# Designing a minibinder for the immunity protein Imm1

The target is the immunity protein Imm1 from Glycomyces, possibly just one domain of it. The binding site is a face of beta strands, bordered by loops, a short helical stretch and the C-terminal tail, where hydrophobic patches lie among charged side chains.

Target sequence: MPDPNPQVKVMFRPDHVDEPLRPRTAAELAAVVDSMIADDDFDHSYATVYFTTSRGDGILLGLGVFARKRLGAILYQGDAGEFYTRGEQPSGREVFYSDFGNARFFPPDAEIDAGLVKAALAALWELDGALPANVRWQQWTDTAH

Starting binder sequence: NIKEKIQITVNHAIQVAKVGLFLSDDYDDEESEKYKKKFKKNMKEADEILEKAKKSDDEDDLEEILEEIEALLIEVIAILEAFIESQQ

Nothing here is measured: every structure and outcome comes from computational prediction.

The binder has 88 residues in three helices. Helix 1 makes most of the contacts, with support from helix 2. Each round makes substitutions in the binder and compares the result with the current lead, which is initially the starting design.

## The strand face and its borders

Q: Round 1 makes D26F in the loop after helix 1, where the aspartate forms a salt bridge with target K9. What verdict would you give it?

A: Unfavourable; predicted binding drops sharply, and the variant cannot be placed reliably on the target. Phenylalanine has no charge to offer the lysine, so the lost pairing is a likely cause.

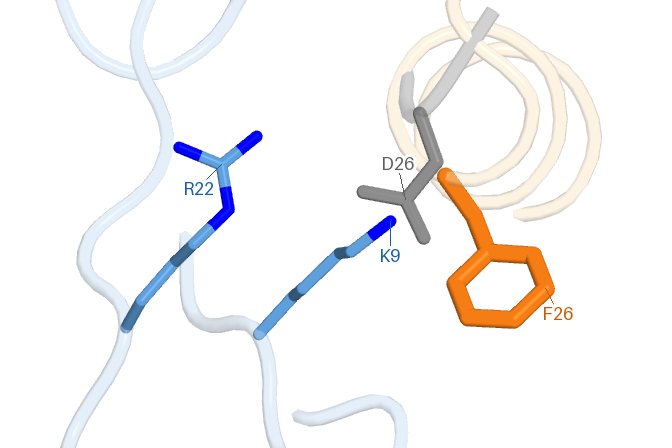
D26F, overlaid on the lead's pose near target K9 and R22, with the old side chain gray, the new one orange and target residues blue. These views use one predicted model apiece and draw its polar contacts as dashes; some don't hold up in repeat predictions, and the text doesn't count them.

Q: Round 2 combines N11R and I69F. Binder N11 hydrogen-bonds to target R104 and the backbone of A103, while binder I69, in helix 3, makes no lasting contact. What is the consequence for binding?

A: Predicted binding becomes much weaker, with no dependable pose. A long positive side chain may be unwelcome beside target R104, though the larger residue at 69 could also disturb the binder's fold.

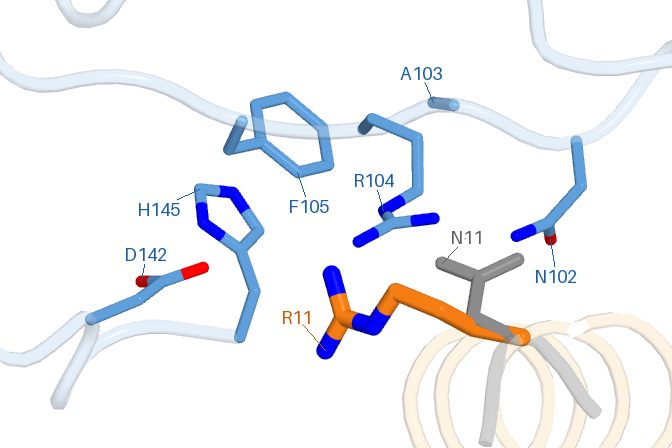
N11R beside target N102, A103 and R104.

Q: Round 3 pairs L21N with K40R. Binder L21 grazes target M11 and V17; binder K40, in helix 2, rests on target V17 and forms a salt bridge with D18. Would ordering this give me a better binder?

A: No, a far worse one is predicted, and its placement is uncertain. Arginine keeps the charge and L21 contributes little directly, so the contacts do not readily explain the loss.

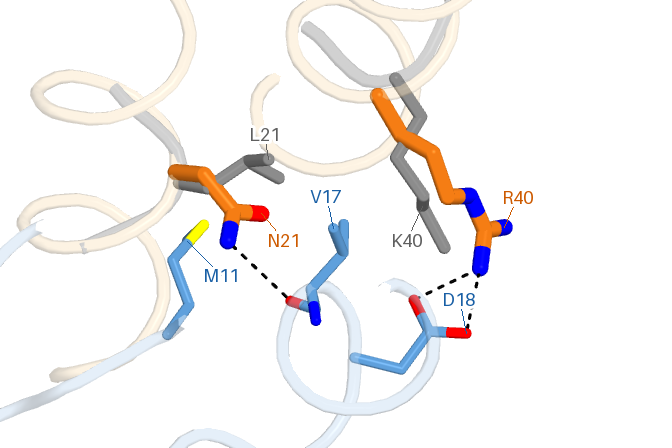
K40R and L21N near target M11, V17 and D18.

Q: Round 4 tries F22K. Binder F22 lies against target K9, V10, M11, T48 and Y50, and its backbone hydrogen-bonds to K9. What is your verdict?

A: Unfavourable; modelled binding falls steeply and no trustworthy pose emerges. Lysine probably cannot replace a flat ring on this surface, and it brings positive charge near target K9.

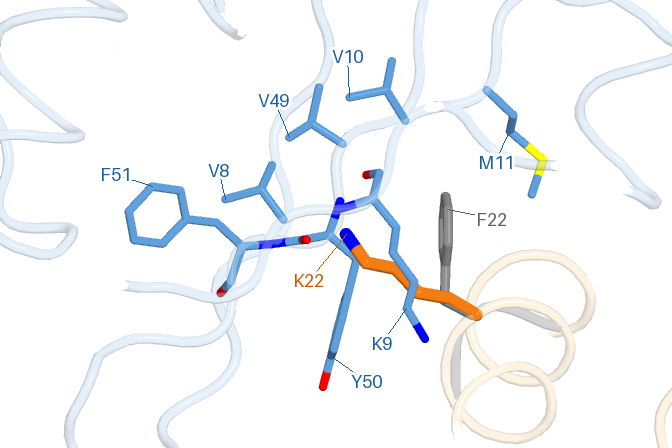
F22K, overlaid on the lead's pose, with target K9, V10, M11 and Y50.

## The middle and far end of helix 1

Q: Round 5 makes Q15L and L23G. Binder Q15 touches target L60 and hydrogen-bonds to Q77 and R104, while binder L23 leans on target Y50. How does binding respond?

A: It is predicted to weaken. Binder L15 only brushes target R104 and G23 has no lasting contact, although binder Q7 gains a hydrogen bond to target N102. Leucine cannot make glutamine's hydrogen bonds, and glycine removes hydrophobic surface and tends to loosen helices, so either could be responsible.

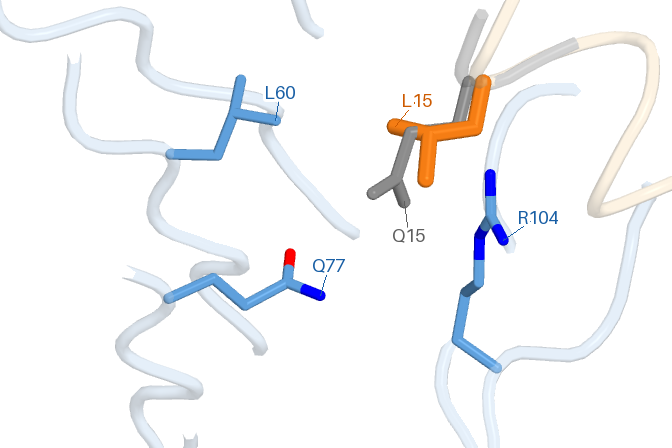
Q15L among target L60, Q77 and R104.

Q: Round 6 combines F22L, at the ring touching target M11 and Y50, with D25E. Binder D25 contacts target P20 and forms salt bridges with K9 and R22. Is this a better binder to order?

A: No, it is computed to be much worse, without a reliable pose. Both substitutions keep the general chemistry but alter shape, which suggests a need for close fit at one or both positions.

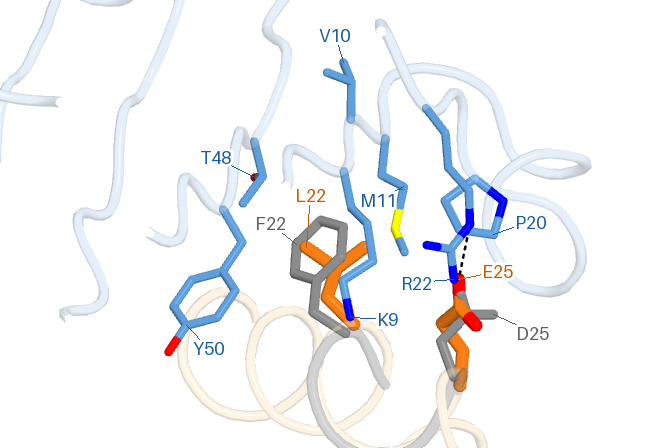
F22L and D25E with target K9, M11, P20, R22 and Y50.

Q: Round 7 makes N11F alone, replacing the asparagine that bonds to target A103 and R104. What verdict does it earn?

A: Unfavourable; expected binding goes down a long way, and the complex is unresolved. Phenylalanine, like arginine earlier, is much bulkier than asparagine. A compact amide seems to suit the exposed target backbone here.

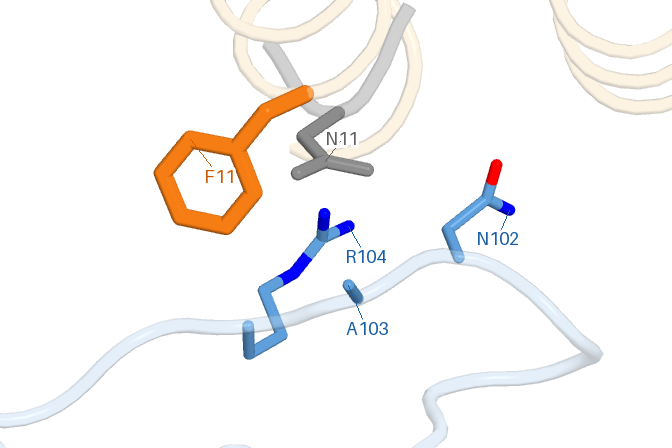
N11F next to target N102, A103 and R104.

Q: Round 8 tests F22I alone, at the position resting on target K9, V10, M11, T48 and Y50. What does it do to binding?

A: Predicted binding becomes far weaker, with no settled placement. Hydrophobicity alone appears insufficient: branched isoleucine probably cannot cover the surface that the ring does.

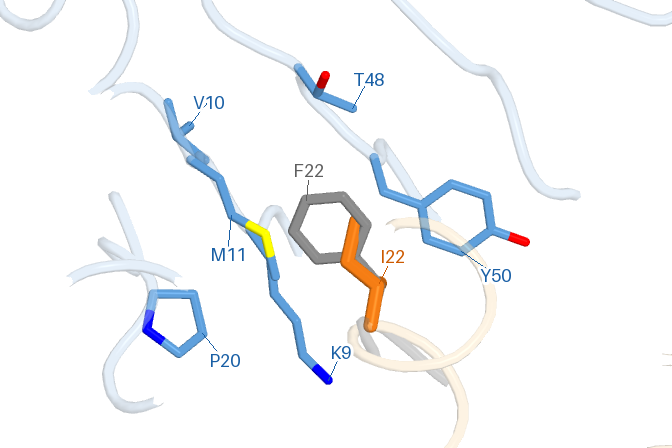
F22I against target K9, V10, M11, T48 and Y50.

Q: Round 9 joins I14Y and D26W. Binder I14 skims target D99, N102 and R104, and binder D26 pairs with target K9. Would ordering it improve on the current lead?

A: No, the prediction is a far worse binder whose position is unclear. As in round 1, an aromatic residue removes the charge at 26. Tyrosine might also crowd the interface, and the effects cannot be separated.

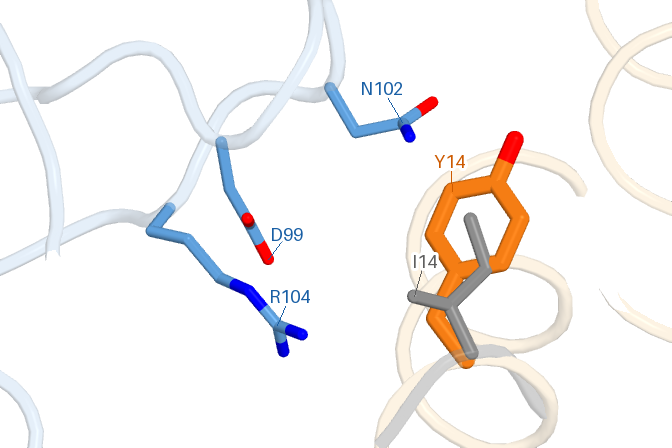
I14Y, overlaid on the lead's pose, near target D99, N102 and R104.

## From the target's tail back to the strands

Q: Round 10 makes Q7R early in helix 1, where the glutamine only lightly touches target N102 and A103. What is the verdict?

A: Favourable; predicted binding goes up. Binder R7 lies against target F105 and forms a salt bridge with D142, while binder N11 gains a hydrogen bond to target N102. Arginine's length and flat, charged tip plausibly let it engage both the ring and the acid. This design becomes the current lead, and R7 is carried forward.

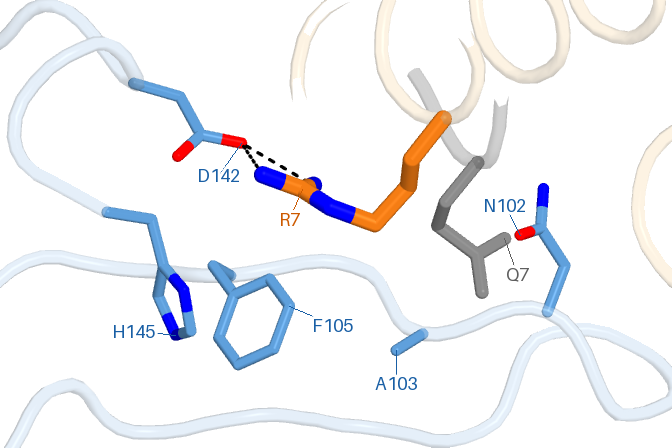
Q7R with target N102, A103, F105 and D142.

Q: Round 11 combines N11T and K18F. Binder N11 bonds to target N102, A103 and R104. Binder K18 lies along target M11 and F100, hydrogen-bonds to T48 and pairs with D99, despite the like charge of R104 nearby. What follows for binding?

A: It becomes much weaker in the model, which finds no convincing pose. Phenylalanine gives up lysine's polar interactions, and threonine may be too short to stand in for asparagine. Either could account for the result.

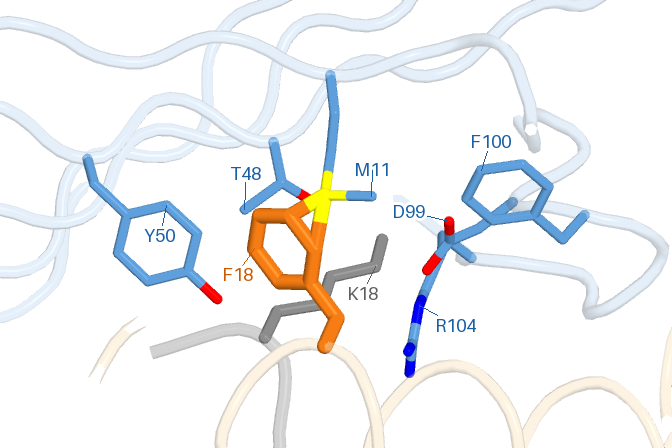
K18F among target M11, T48, D99, F100 and R104.

Q: Round 12 makes E4P and L21A. Binder E4 sits near the similarly charged target D142, and binder L21 grazes target M11 and V17. Would this order bring a better binder?

A: No, a much worse one is expected, with no dependable placement. The contacts offer little explanation. Proline may distort helix 1, or L21, also replaced in round 3, may support the binder's own structure.

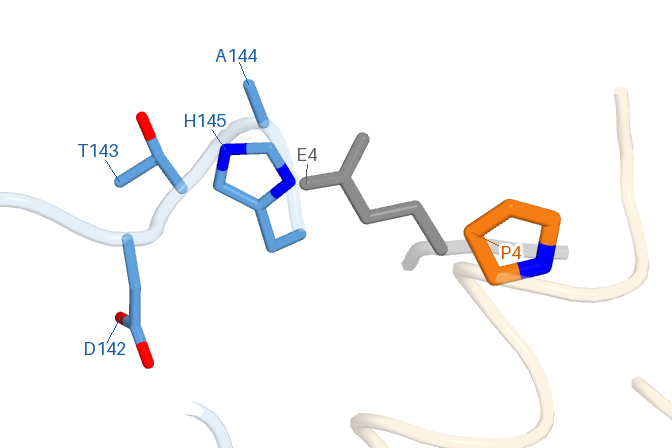
E4P beside target D142, T143, A144 and H145.

Q: Round 13 pairs R7L with K18N. Binder R7 engages target F105 and D142, and binder K18 reaches target T48 and D99. How would you judge it?

A: Unfavourable; computed binding falls heavily and the pose is uncertain. Each substitution shortens a side chain and removes a salt-bridging charge, so both are plausible causes.

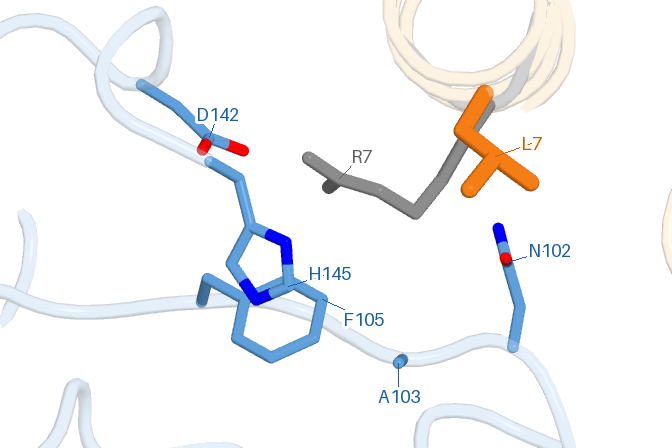
R7L, overlaid on the lead's pose, near target F105 and D142.

Q: Round 14 tries E4L and L23T. Binder E4 is close to the acidic target D142, and binder L23 rests on target Y50. What is the effect on binding?

A: Predicted binding becomes weaker. Binder L4 meets target H145, and T23 still touches target Y50. Binder L21 settles against target V17 and binder D47 gains a hydrogen bond to target N102, but binder N11 loses its bond to N102 and binder D26 its salt bridge with target R22. Threonine, like glycine in round 5, is less hydrophobic and less helix-friendly than leucine, though neither is tested alone.

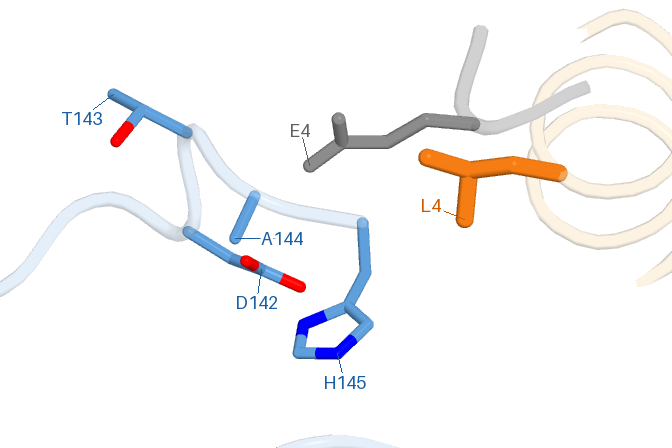
E4L near target D142, A144 and H145.

Q: Round 15 combines I8T and F22W. Binder I8 just reaches target D142, while the binder's F22 ring covers the patch around target M11 and Y50. Should I order it for a better binder?

A: No, it is predicted to be far worse and cannot be positioned reliably. Tryptophan may be too large for a patch that seems matched to phenylalanine, although I8T could contribute.

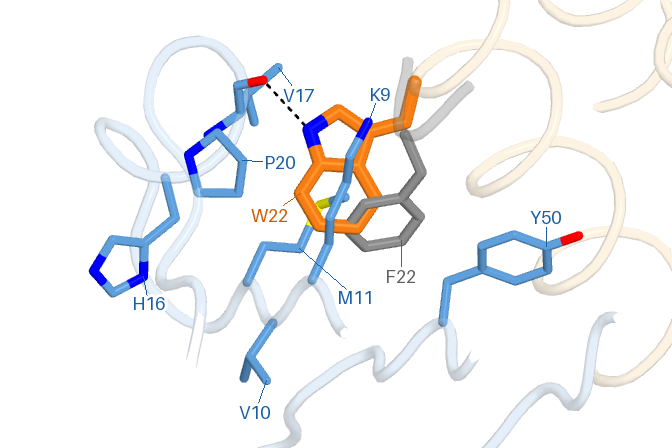
F22W with target K9, V10, M11, P20 and Y50.

## Around target R104 and its neighbours

Q: Round 16 makes Q15M and K18E. Binder Q15 touches target L60 and hydrogen-bonds to Q77, and binder K18 pairs with target D99 close to R104. What verdict would you give?

A: Unfavourable; predicted binding drops greatly, leaving no credible pose. Glutamate at 18 would face the negative target D99, probably outweighing any attraction to R104. Methionine also gives up the polar tip at 15.

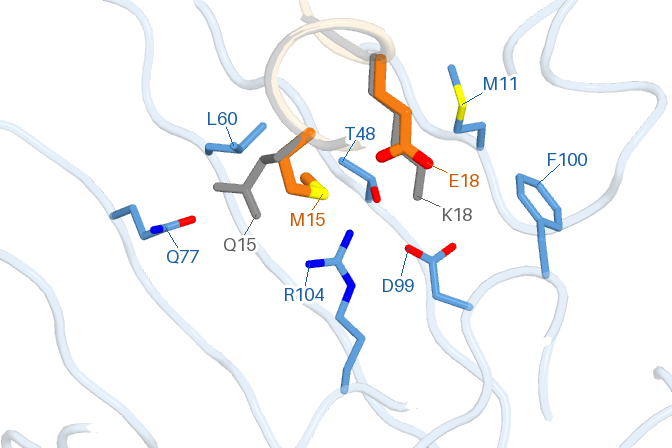
Q15M and K18E, overlaid on the lead's pose, with target L60, Q77, D99 and R104.

Q: Round 17 joins E4Q and R7K. Binder E4 lies near target D142, while binder R7 pairs with that aspartate and rests on target F105. What happens to binding?

A: It becomes far weaker in the prediction. Binder K7 only skims target F105 and makes no salt bridge, and binder Q4 brushes target H145. Binder N11 loses its hydrogen bonds to target N102 and A103, while binder D47 gains one to N102. Positive charge alone seems unable to replace arginine's reach and shape, but E4Q may share responsibility.

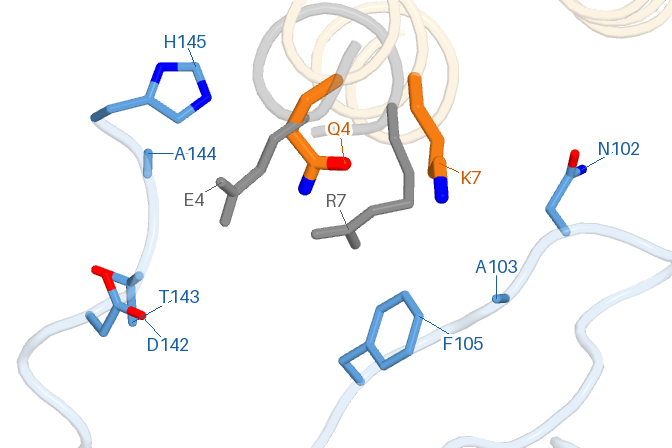
R7K and E4Q near target F105, D142 and H145.

Q: Round 18 combines Q15E and L50Q. Binder Q15 contacts target L60 and Q77, and binder L50, in helix 2, leans on target N102. Would ordering it give me a better binder?

A: Yes, a better binder is predicted. Binder E15 stays against target L60 and trades the hydrogen bond to Q77 for a salt bridge with R104, while binder Q50 only grazes target N102. Binder I8 now rests against target D142, and binder D47 replaces N11 in bonding to target N102. The new charge pair is an appealing explanation, but neither substitution is isolated. Both are kept in the new lead.

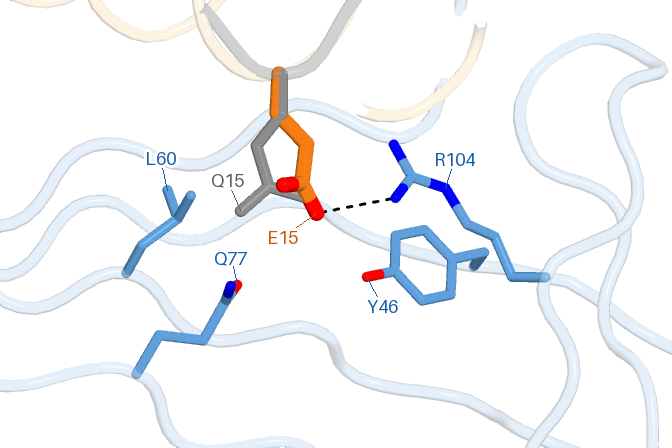
Q15E with target L60, Q77 and R104.

## What the target wants from a binder

The best design overall is that of round 18, carrying Q7R, Q15E and L50Q. It is predicted to bind far better than the starting design, and its interface is modelled with confidence.

Final binder sequence: NIKEKIRITVNHAIEVAKVGLFLSDDYDDEESEKYKKKFKKNMKEADEIQEKAKKSDDEDDLEEILEEIEALLIEVIAILEAFIESQQ

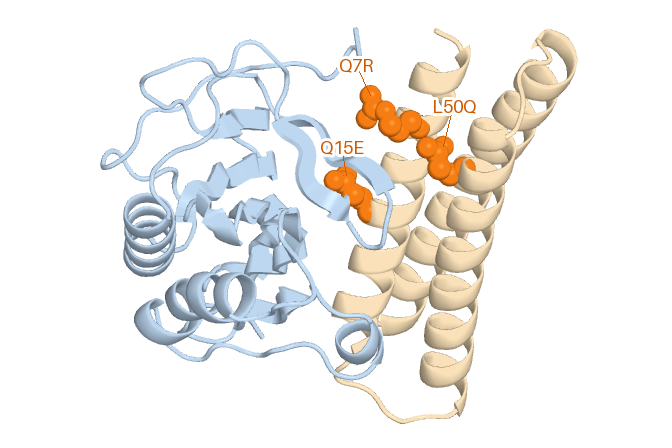
The final complex, with the target pale blue, the binder pale orange and the side chains changed from the start as orange spheres.

The predictions favor a helix that lays phenylalanine at binder position 22 on the target patch around M11 and Y50, flanked by binder V19 on target L60 and binder L23 on target Y50. Asparagine at binder position 11 suits the backbone of target A103.

Around these, they favor matched charges: binder R7 for target D142 and the F105 ring, binder E15 for target R104, binder K18 for target D99, and binder D25 and D26 for target K9 and R22. Helix 2 adds K40 against target V17 and D18, M43 against target F100, and D47 bonded to target N102.

Single substitutions argue against lysine or isoleucine at binder position 22 and against phenylalanine at 11 or 26. Paired substitutions suggest, less firmly, avoiding other replacements of binder R7, N11, K18 and F22, and keeping the leucines at 21 and 23. Shape appears to count alongside charge, so even a conservative substitution needs checking.